This site on a LysR-family transcriptional regulator from Pseudomonadota poses a problem of mixed chemistry. Its largely helical surface sets leucine, isoleucine and phenylalanine among charged side chains, many of them arginines, so a binder must cover nonpolar patches while accommodating the charges beside them.

Target sequence: MNETNESLDLNLLRVFLAIWDLRSLTAAGDRLGLTQPAISHALRRLRDRFNDPLFVRAANRMLPTDAAVRLHEPLDQAFAIINRALKERVAFDPQVTQRTFRIAMSDIAEVYSLPQLMTKLTRIAPLARIDVVPLAPDAVVGAMRSGEVDLAIGYVKNGEEDCSSIDIFNDRFVCIVRAGHPIGRTGLRKSNCAGLRFFYARITSPVHHQPIEQWFSDRGAGPQIAVRGHFMVAPEIVRHSDLAAIFPESLALRLHRAKDFRLLDLPFDLPLIEVKVHSHSRFASDMGIKWMCETAAKILKEDG

The starting binder, an 80-residue miniprotein: SNSFDLDMDGLSPKEQKILEKLFDLVLDVVMKAFHKASKPDLEKAKQKIRDYLKENPDLMPGLADFFDKFFAGIKISDDN

This is the structural model for those sequences.
Amino acid sequence: MNETNESLDLNLLRVFLAIWDLRSLTAAGDRLGLTQPAISHALRRLRDRFNDPLFVRAANRMLPTDAAVRLHEPLDQAFAIINRALKERVAFDPQVTQRTFRIAMSDIAEVYSLPQLMTKLTRIAPLARIDVVPLAPDAVVGAMRSGEVDLAIGYVKNGEEDCSSIDIFNDRFVCIVRAGHPIGRTGLRKSNCAGLRFFYARITSPVHHQPIEQWFSDRGAGPQIAVRGHFMVAPEIVRHSDLAAIFPESLALRLHRAKDFRLLDLPFDLPLIEVKVHSHSRFASDMGIKWMCETAAKILKEDG
Amino acid sequence: SNSFDLDMDGLSPKEQKILEKLFDLVLDVVMKAFHKASKPDLEKAKQKIRDYLKENPDLMPGLADFFDKFFAGIKISDDN
């Protein structure tokens, strides 16, 4: 006779956990909507599978054996994780979710976005977790398609057909120098930039990276790169030197002790910094991803 | 909370079959750990799960977190 083992195996786990919680075959059957023959058959199958009674009658209760005590935690964890994933797929509740959202962000997007997100998310999704995943722009769409990351904030390469995007805001690049820097009196111009030395953090967006590199490469007329480093250290380098750095305007205005800096326009045109939230169309029915994308966009759009 | 609920109704028939097979593979790992199967046999059972996930990349997004936590947290001790 051919058994429908996969459905019965799921029922076996549900039966084990119900008998564990309720200590009664009758109560477990009532809770699961199963007849007494069905509960008894399931317990018999469990006993055969584990080669152990698992639960034994003592007076008017079913008490777990030592084997059942050892099995309870791993089976409960397996069931709870699957059940949580199913509930989050169908009905998402930010107040109780323990989901880890994996978000692709560049260094600039992370500095920009993550502090603002966490200020609000700790109240509206207190048990959720965020993992930032550092990926090159050309790897992000594939990582979203596979489920390695759930969403991206910033720039993604080749996302137009496979991704949905929400515009958040536009920013611009400026030059930052220390407040007392001599260039601050005149502003930065093509005619006076050759003597200025820069701390340069690589900017990953090609539409910004290429014009900036061209400016530095302009022989005899462009400024020189004195230091190449990570974006995160640029403010402290600028604060304690005559080096300049290219920096997002809105982030510069939020720097600790922002009065220590002077912001200057760049003497050439750059496209605006377009900040967007992206998700892959494969997961359009995932209510957690949808909620996080919409919520992140709202949080990051606010005049702040 | 209702730890006995497992709502399969939101899944397509294909997704239900995939999830049920995955659950059977998970139970096989638990059974082998409980019966103290050899380390090669236990690792083979775990590898079947990894292989099945690669064959079914359209599984629900939460399943990746499930298996990272499940493999890290599964311990069935036979202390004295």

All structures and effects described here are model predictions, and none has been tested by experiment. Each mutant is made from, and compared with, the parent, meaning the best binder so far.

## Mutant 1: E15Q and F70I

Binder Glu15 forms a salt bridge with target Arg89, and binder Phe70 rests on target Ala78. With both mutations in place, the binder is predicted to bind about as before. The pose shifts, Gln15 only grazes target Val90, and Ile70 lies against target Gln77 and Ile81. New packing may offset the lost bridge. Neither mutation is kept.

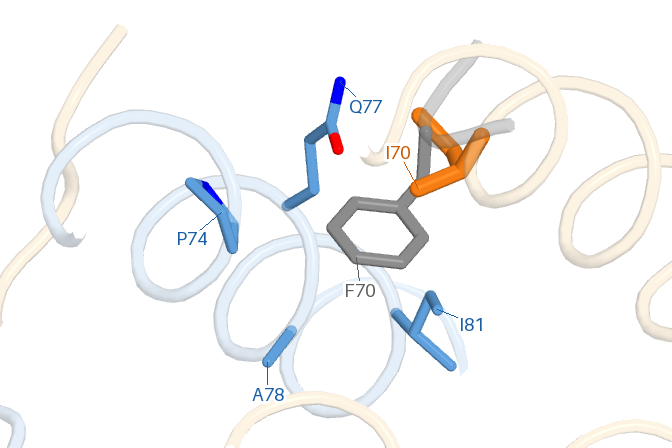
F70I beside target Pro74, Gln77, Ala78 and Ile81, with the old side chain gray, the new one orange and target residues blue. These views use one predicted model apiece and draw its polar contacts as dashes; some don't hold up in repeat predictions, and the text doesn't count them.

## Mutant 2: D65E

Asp65, in the binder's third helix, has no steady contact with the target. Introduced into the parent, D65E produces no net change in predicted binding. The longer acid finds no lasting partner either, which probably explains the indifference. The parent stands.

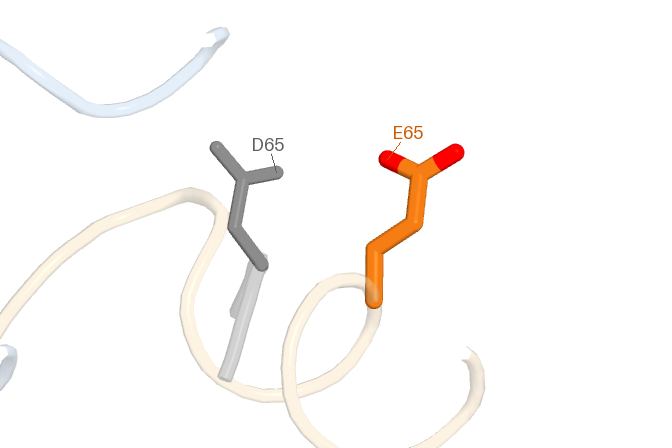
D65E, with the old binder laid onto the new pose and no target residue near enough to draw.

## Mutant 3: D7M and E20K

Binder Asp7 brushes target Asn83 and Leu86, while binder Glu20 lies on target Leu10 and near the like charge of target Glu6. The pair registers as likely neutral for predicted affinity. In a shifted pose, Met7 meets target Leu86 and Lys20 makes no steady contact. Binder Phe4 leaves target Leu17, Ala18 and Asp21, perhaps cancelling any benefit. Both mutations are dropped.

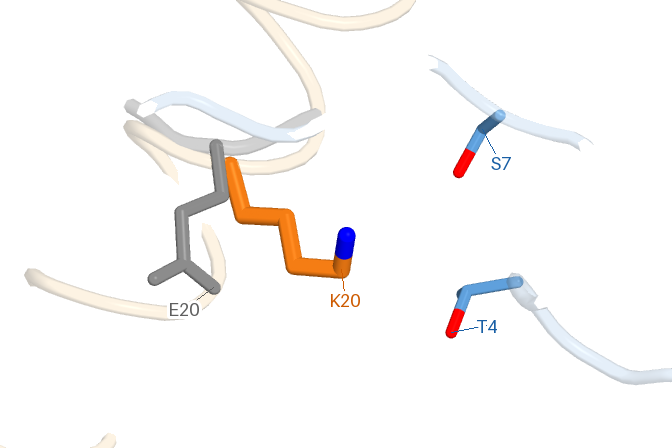
E20K near target Thr4 and Ser7, with the old binder laid onto the new pose.

## Mutant 4: F4Y and M31E

Phe4, in the binder's N-terminal loop, covers target Leu17, Ala18, Asp21, Arg31 and Leu32. Met31, in its first helix, lies against target Arg49 and Phe50. Swapping in both mutations gives a far stronger predicted binder, which becomes the parent.

Tyr4 keeps most of the ring's packing and hydrogen-bonds to target Arg31. Glu31 retains the methionine's neighbors and adds a salt bridge to target Arg49, as does binder Asp24. Both mutations plausibly help by adding polar pairing to existing packing, but this mutant cannot divide the credit.

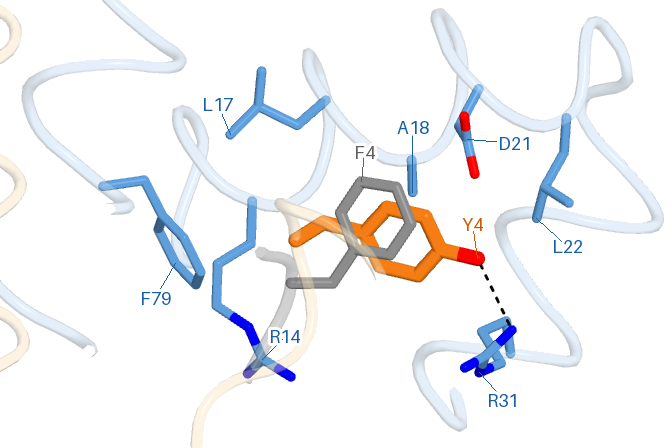
F4Y among target Arg14, Leu17, Ala18, Asp21, Leu22, Arg31 and Phe79.

## Mutant 5: P57A

Pro57, in a binder loop, sits against target Ser146, Arg282 and Phe283. Modelled in complex with the target, P57A appears to be a weaker binder. Alanine makes no steady contact, and the salt bridge from binder Asp58 to target Arg282 disappears. The proline ring probably both supplies surface and holds the loop in position, and it stays.

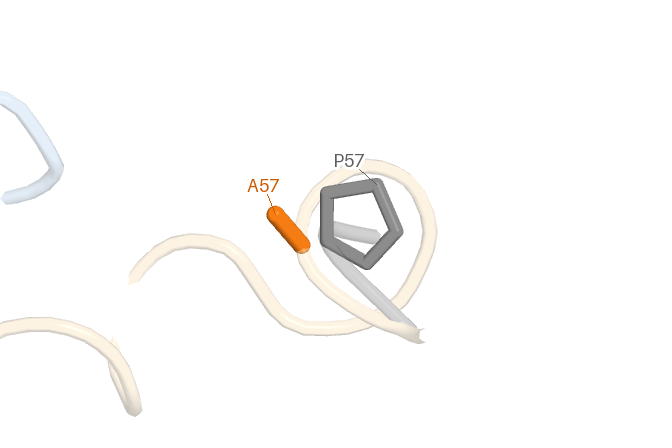
P57A, with the old binder superposed on the new pose and no target residue in drawing range.

## Mutant 6: F23L

Phe23, in the binder's first helix, contacts target Asn11, Phe79 and Ile82. Against the target, F23L is predicted to perform better than the parent, and it is carried forward. Leu23 lies on target Asn11 and Arg14, while binder Tyr4 trades its hydrogen bond to target Arg31 for bonds to target His72 and Asp76. The smaller side chain may let the helix seat more comfortably, though the contacts do not establish this.

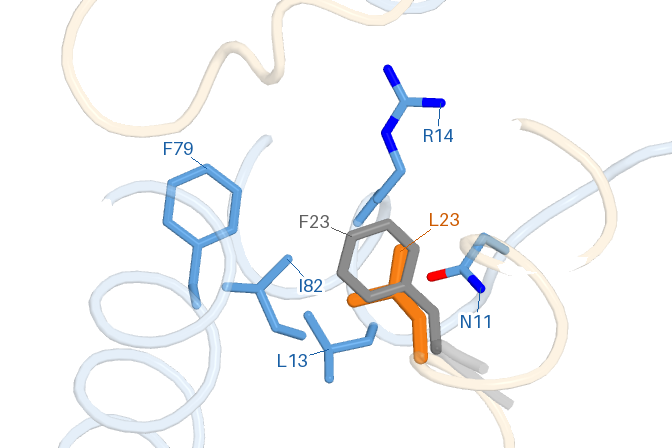
F23L with target Asn11, Leu13, Arg14, Phe79 and Ile82.

## Mutant 7: E31D

Binder Glu31 lies against target Arg49 and Phe50 and pairs with the arginine's charge. Once shortened to aspartate, it leaves a binder predicted to hold the target far more loosely. Asp31 touches both residues but forms no salt bridge, and binder Tyr4 loses its bonds to target His72 and Asp76. Charge alone seems insufficient without glutamate's extra methylene to deliver it. Glu31 is retained.

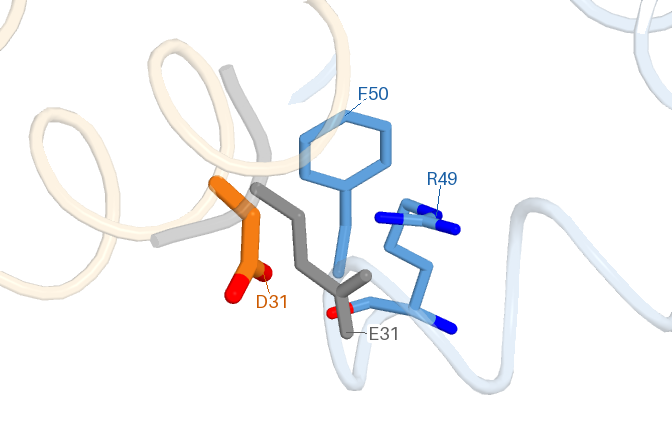
E31D beside target Arg49 and Phe50.

## Mutant 8: L6S

Leu6, in the binder's N-terminal loop, rests on target Phe79 and Asn83. Placed in the parent, L6S produces a loss in predicted binding. Ser6 only skims target Lys87, the pose shifts, and binder Tyr4 loses several contacts. A small polar residue probably cannot anchor the loop on this partly aromatic surface. The mutation is discarded.

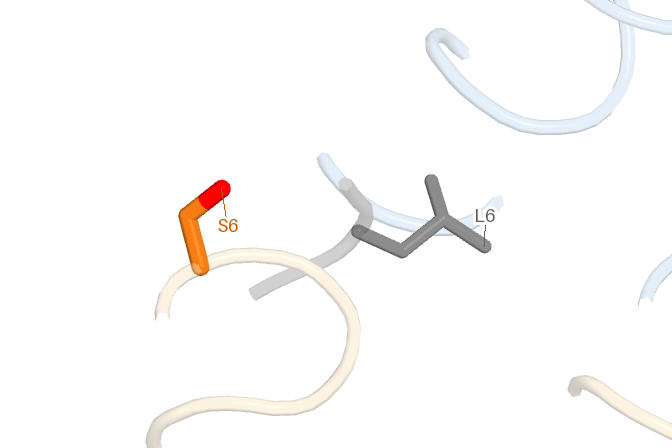
L6S, with the old binder laid onto the new pose and no target residue close enough to show.

## Mutant 9: D5E

Binder Asp5 makes only glancing contact with target Phe79 and Asn83. The prediction for D5E is little or no change in affinity. Glu5 does reach target Arg31 and forms a salt bridge, but a bridge from a flexible loop may barely repay the cost of ordering and desolvating it. The parent is unchanged.

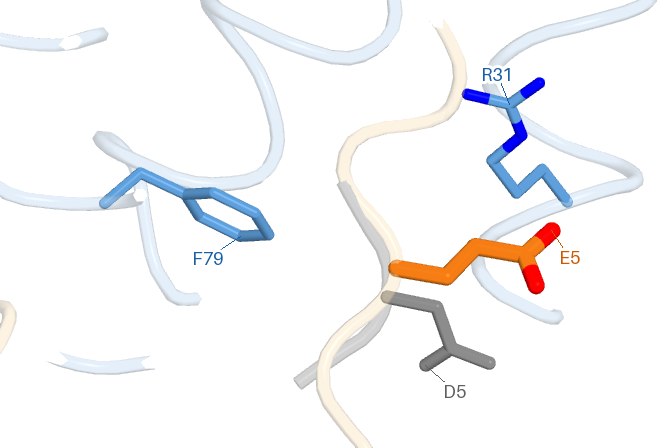
D5E with target Arg31 and Phe79.

## Mutant 10: F70W

Phe70, in the binder's third helix, now lies across target Gln77, Ala78 and Ile81. With tryptophan swapped in, the design ends up a stronger predicted binder and becomes the parent. Trp70 keeps those contacts, extends onto target Pro74 and hydrogen-bonds to its backbone. The indole's broader face and NH donor, which neither phenylalanine nor the earlier isoleucine offers, probably account for the gain.

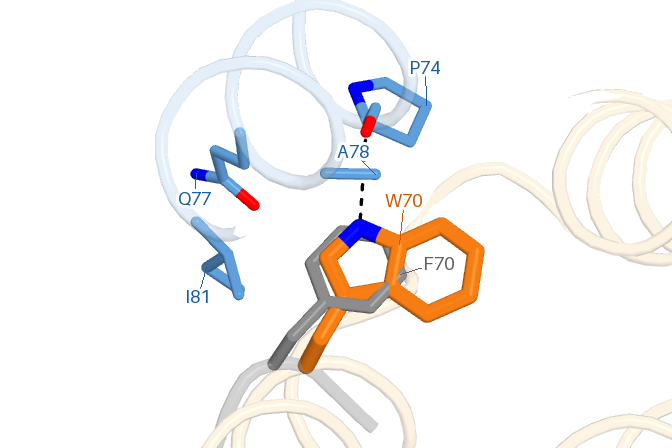
F70W against target Pro74, Gln77, Ala78 and Ile81.

## Mutant 11: L19I

Binder Leu19 lightly touches target Ile82 and Leu86. In the modelled complex, L19I seems no different as a binder. Ile19 packs more fully on both residues, and binder Tyr4 turns from target His72 and Asp76 back to target Arg31. These similar nonpolar side chains appear interchangeable here, and Leu19 remains.

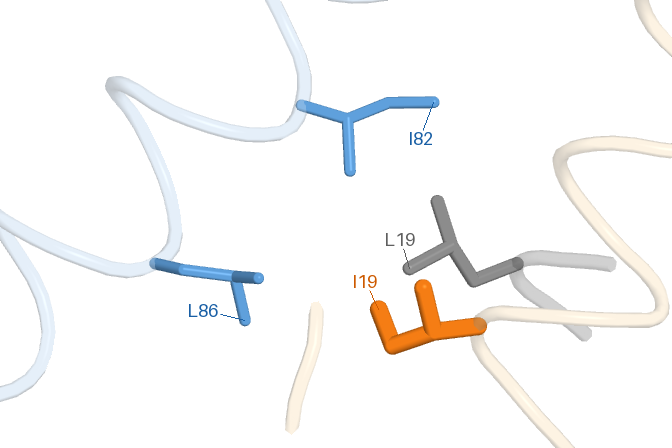
L19I next to target Ile82 and Leu86.

## Mutant 12: H35N

Binder His35 hydrogen-bonds to the backbone of target Arg49 and leans on target Phe50. H35N is predicted to perform on par with the parent. Asn35 gives up the packing but preserves the hydrogen bond, suggesting that a donor matters more here than a ring. The mutation is not kept.

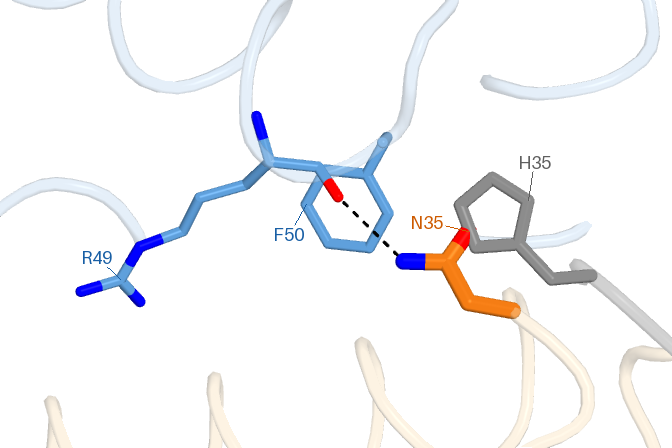
H35N with target Arg49 and Phe50.

## Mutant 13: I76D

Ile76, in the binder's C-terminal loop, touches target Pro74. With I76D in place, the binder is expected to bind much as before. The aspartate makes no steady contact, so the isoleucine's packing is probably dispensable, perhaps because binder Trp70 also covers that proline. The parent stands.

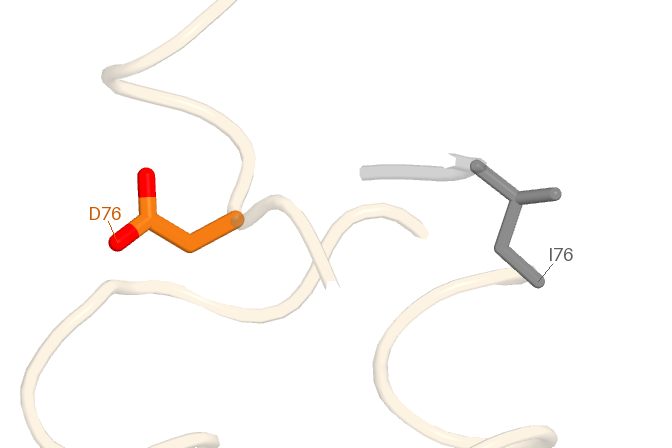
I76D, with the old binder superposed on the new pose and no target residue near enough to draw.

## Mutant 14: Y4W and E31A

Binder Tyr4 lies on target Leu17, Asp21 and Phe79 and hydrogen-bonds to target His72 and Asp76, while binder Glu31 bridges to target Arg49. Together, the mutations produce a loss in predicted binding, and both are dropped. Trp4 spreads over target Leu17, Ala18, Leu22, Arg31 and Leu32 and bonds to target Asp21. Ala31 still touches target Arg49 and Phe50 but has no charge. The missing bridge is a likely cause, given E31D, although the effect of Trp4 is not isolated.

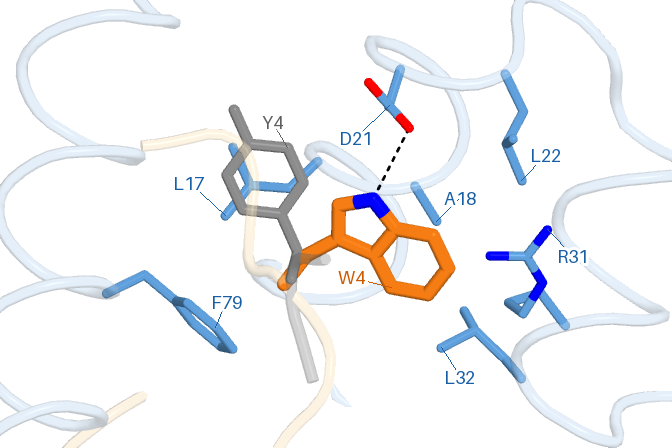
Y4W among target Leu17, Ala18, Asp21, Leu22, Arg31, Leu32 and Phe79.

## Mutant 15: M60L

Met60, in a binder loop, contacts target Ala85 and Leu86. M60L registers as probably neutral for computed affinity. Leu60 keeps only the alanine contact, and binder Leu6 also slips off target Leu86, suggesting that this patch tolerates lighter coverage. Met60 stays.

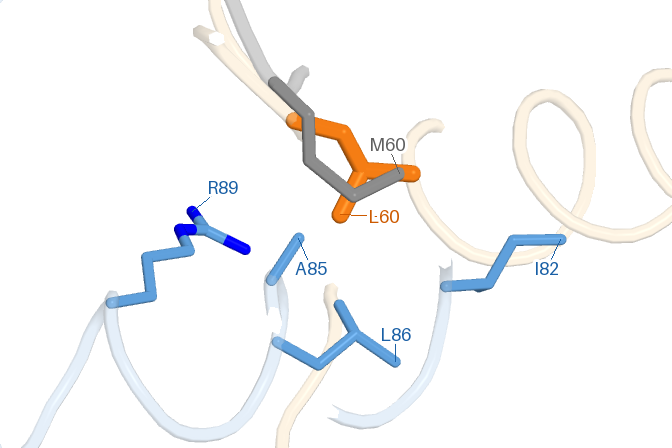
M60L near target Ile82, Ala85, Leu86 and Arg89.

## Mutant 16: E20Q and F66A

Binder Glu20 has a backbone hydrogen bond with target Asn11, and binder Phe66 rests on target Ile81. Swapping in both mutations leaves predicted binding much like the parent's. Gln20 lies against target Leu8, and Ala66 still reaches target Ile81. Neither the charge nor the ring seems essential, unless their effects cancel. Neither mutation is kept.

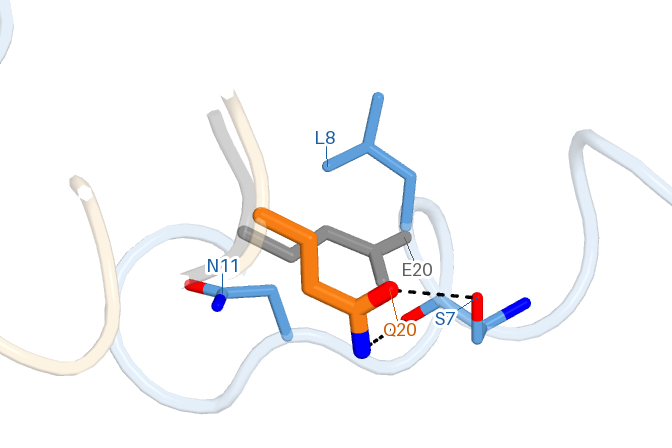
E20Q with target Ser7, Leu8 and Asn11.

## Mutant 17: E31W

The parent's Glu31 combines packing on target Arg49 and Phe50 with its salt bridge. Modelled with the target, E31W appears to be a far weaker binder and is discarded. Trp31 touches both residues and hydrogen-bonds to the arginine's backbone, but offers no countercharge. Added bulk apparently cannot replace the bridge, which aspartate and alanine also lack. Binder Tyr4 again leaves target His72 and Asp76, but that also happens with the neutral L19I and is unlikely to explain the loss.

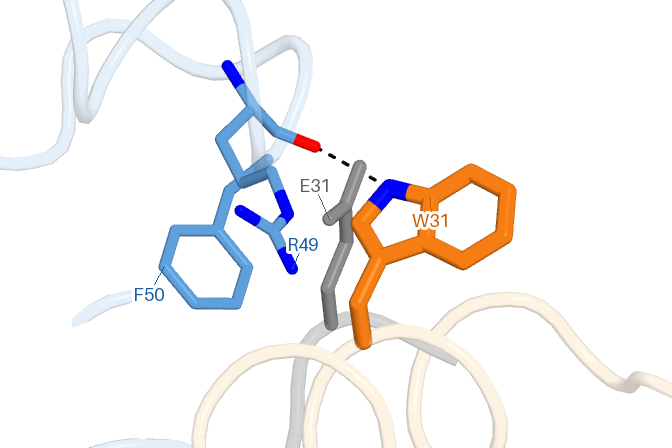
E31W against target Arg49 and Phe50.

## The best design

Mutant 10, carrying F4Y, F23L, M31E and F70W, is the best overall. It is predicted to bind far better than the starting design, and its interface is modelled with confidence.

Final sequence: SNSYDLDMDGLSPKEQKILEKLLDLVLDVVEKAFHKASKPDLEKAKQKIRDYLKENPDLMPGLADFFDKWFAGIKISDDN

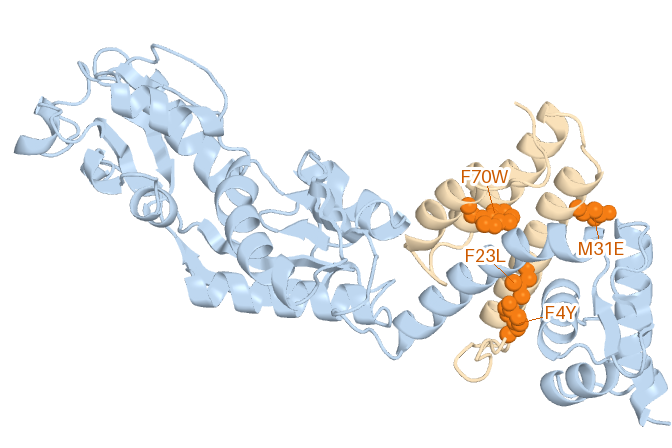
The whole final complex, with the target pale blue, the binder pale orange and side chains that differ from the start as orange spheres.

## What the target favors

The predictions most clearly favor glutamate at binder position 31, long enough to lie along target Arg49 and Phe50 and pair with the arginine. They prefer leucine to phenylalanine at binder position 23, and tryptophan at 70, where it covers target Pro74 through Ile81 and donates a backbone hydrogen bond. Binder Leu27, Val30 and Phe34, though never varied, supply nonpolar packing around target Phe50, Leu71 and Leu75.

In the binder's loops, the models favor Leu6 on target Phe79 and Pro57 against target Arg282 and Phe283. Binder Tyr4 suits a patch needing both packing and hydrogen bonding, although its contribution is never tested alone.

The changes to avoid are a shorter or uncharged side chain at binder position 31, a small polar residue at 6 and loss of the proline at 57. Binder positions 5, 19, 35, 60, 65 and 76 tolerate the substitutions tried, and an extra loop salt bridge or slightly fuller packing does not by itself improve predicted binding.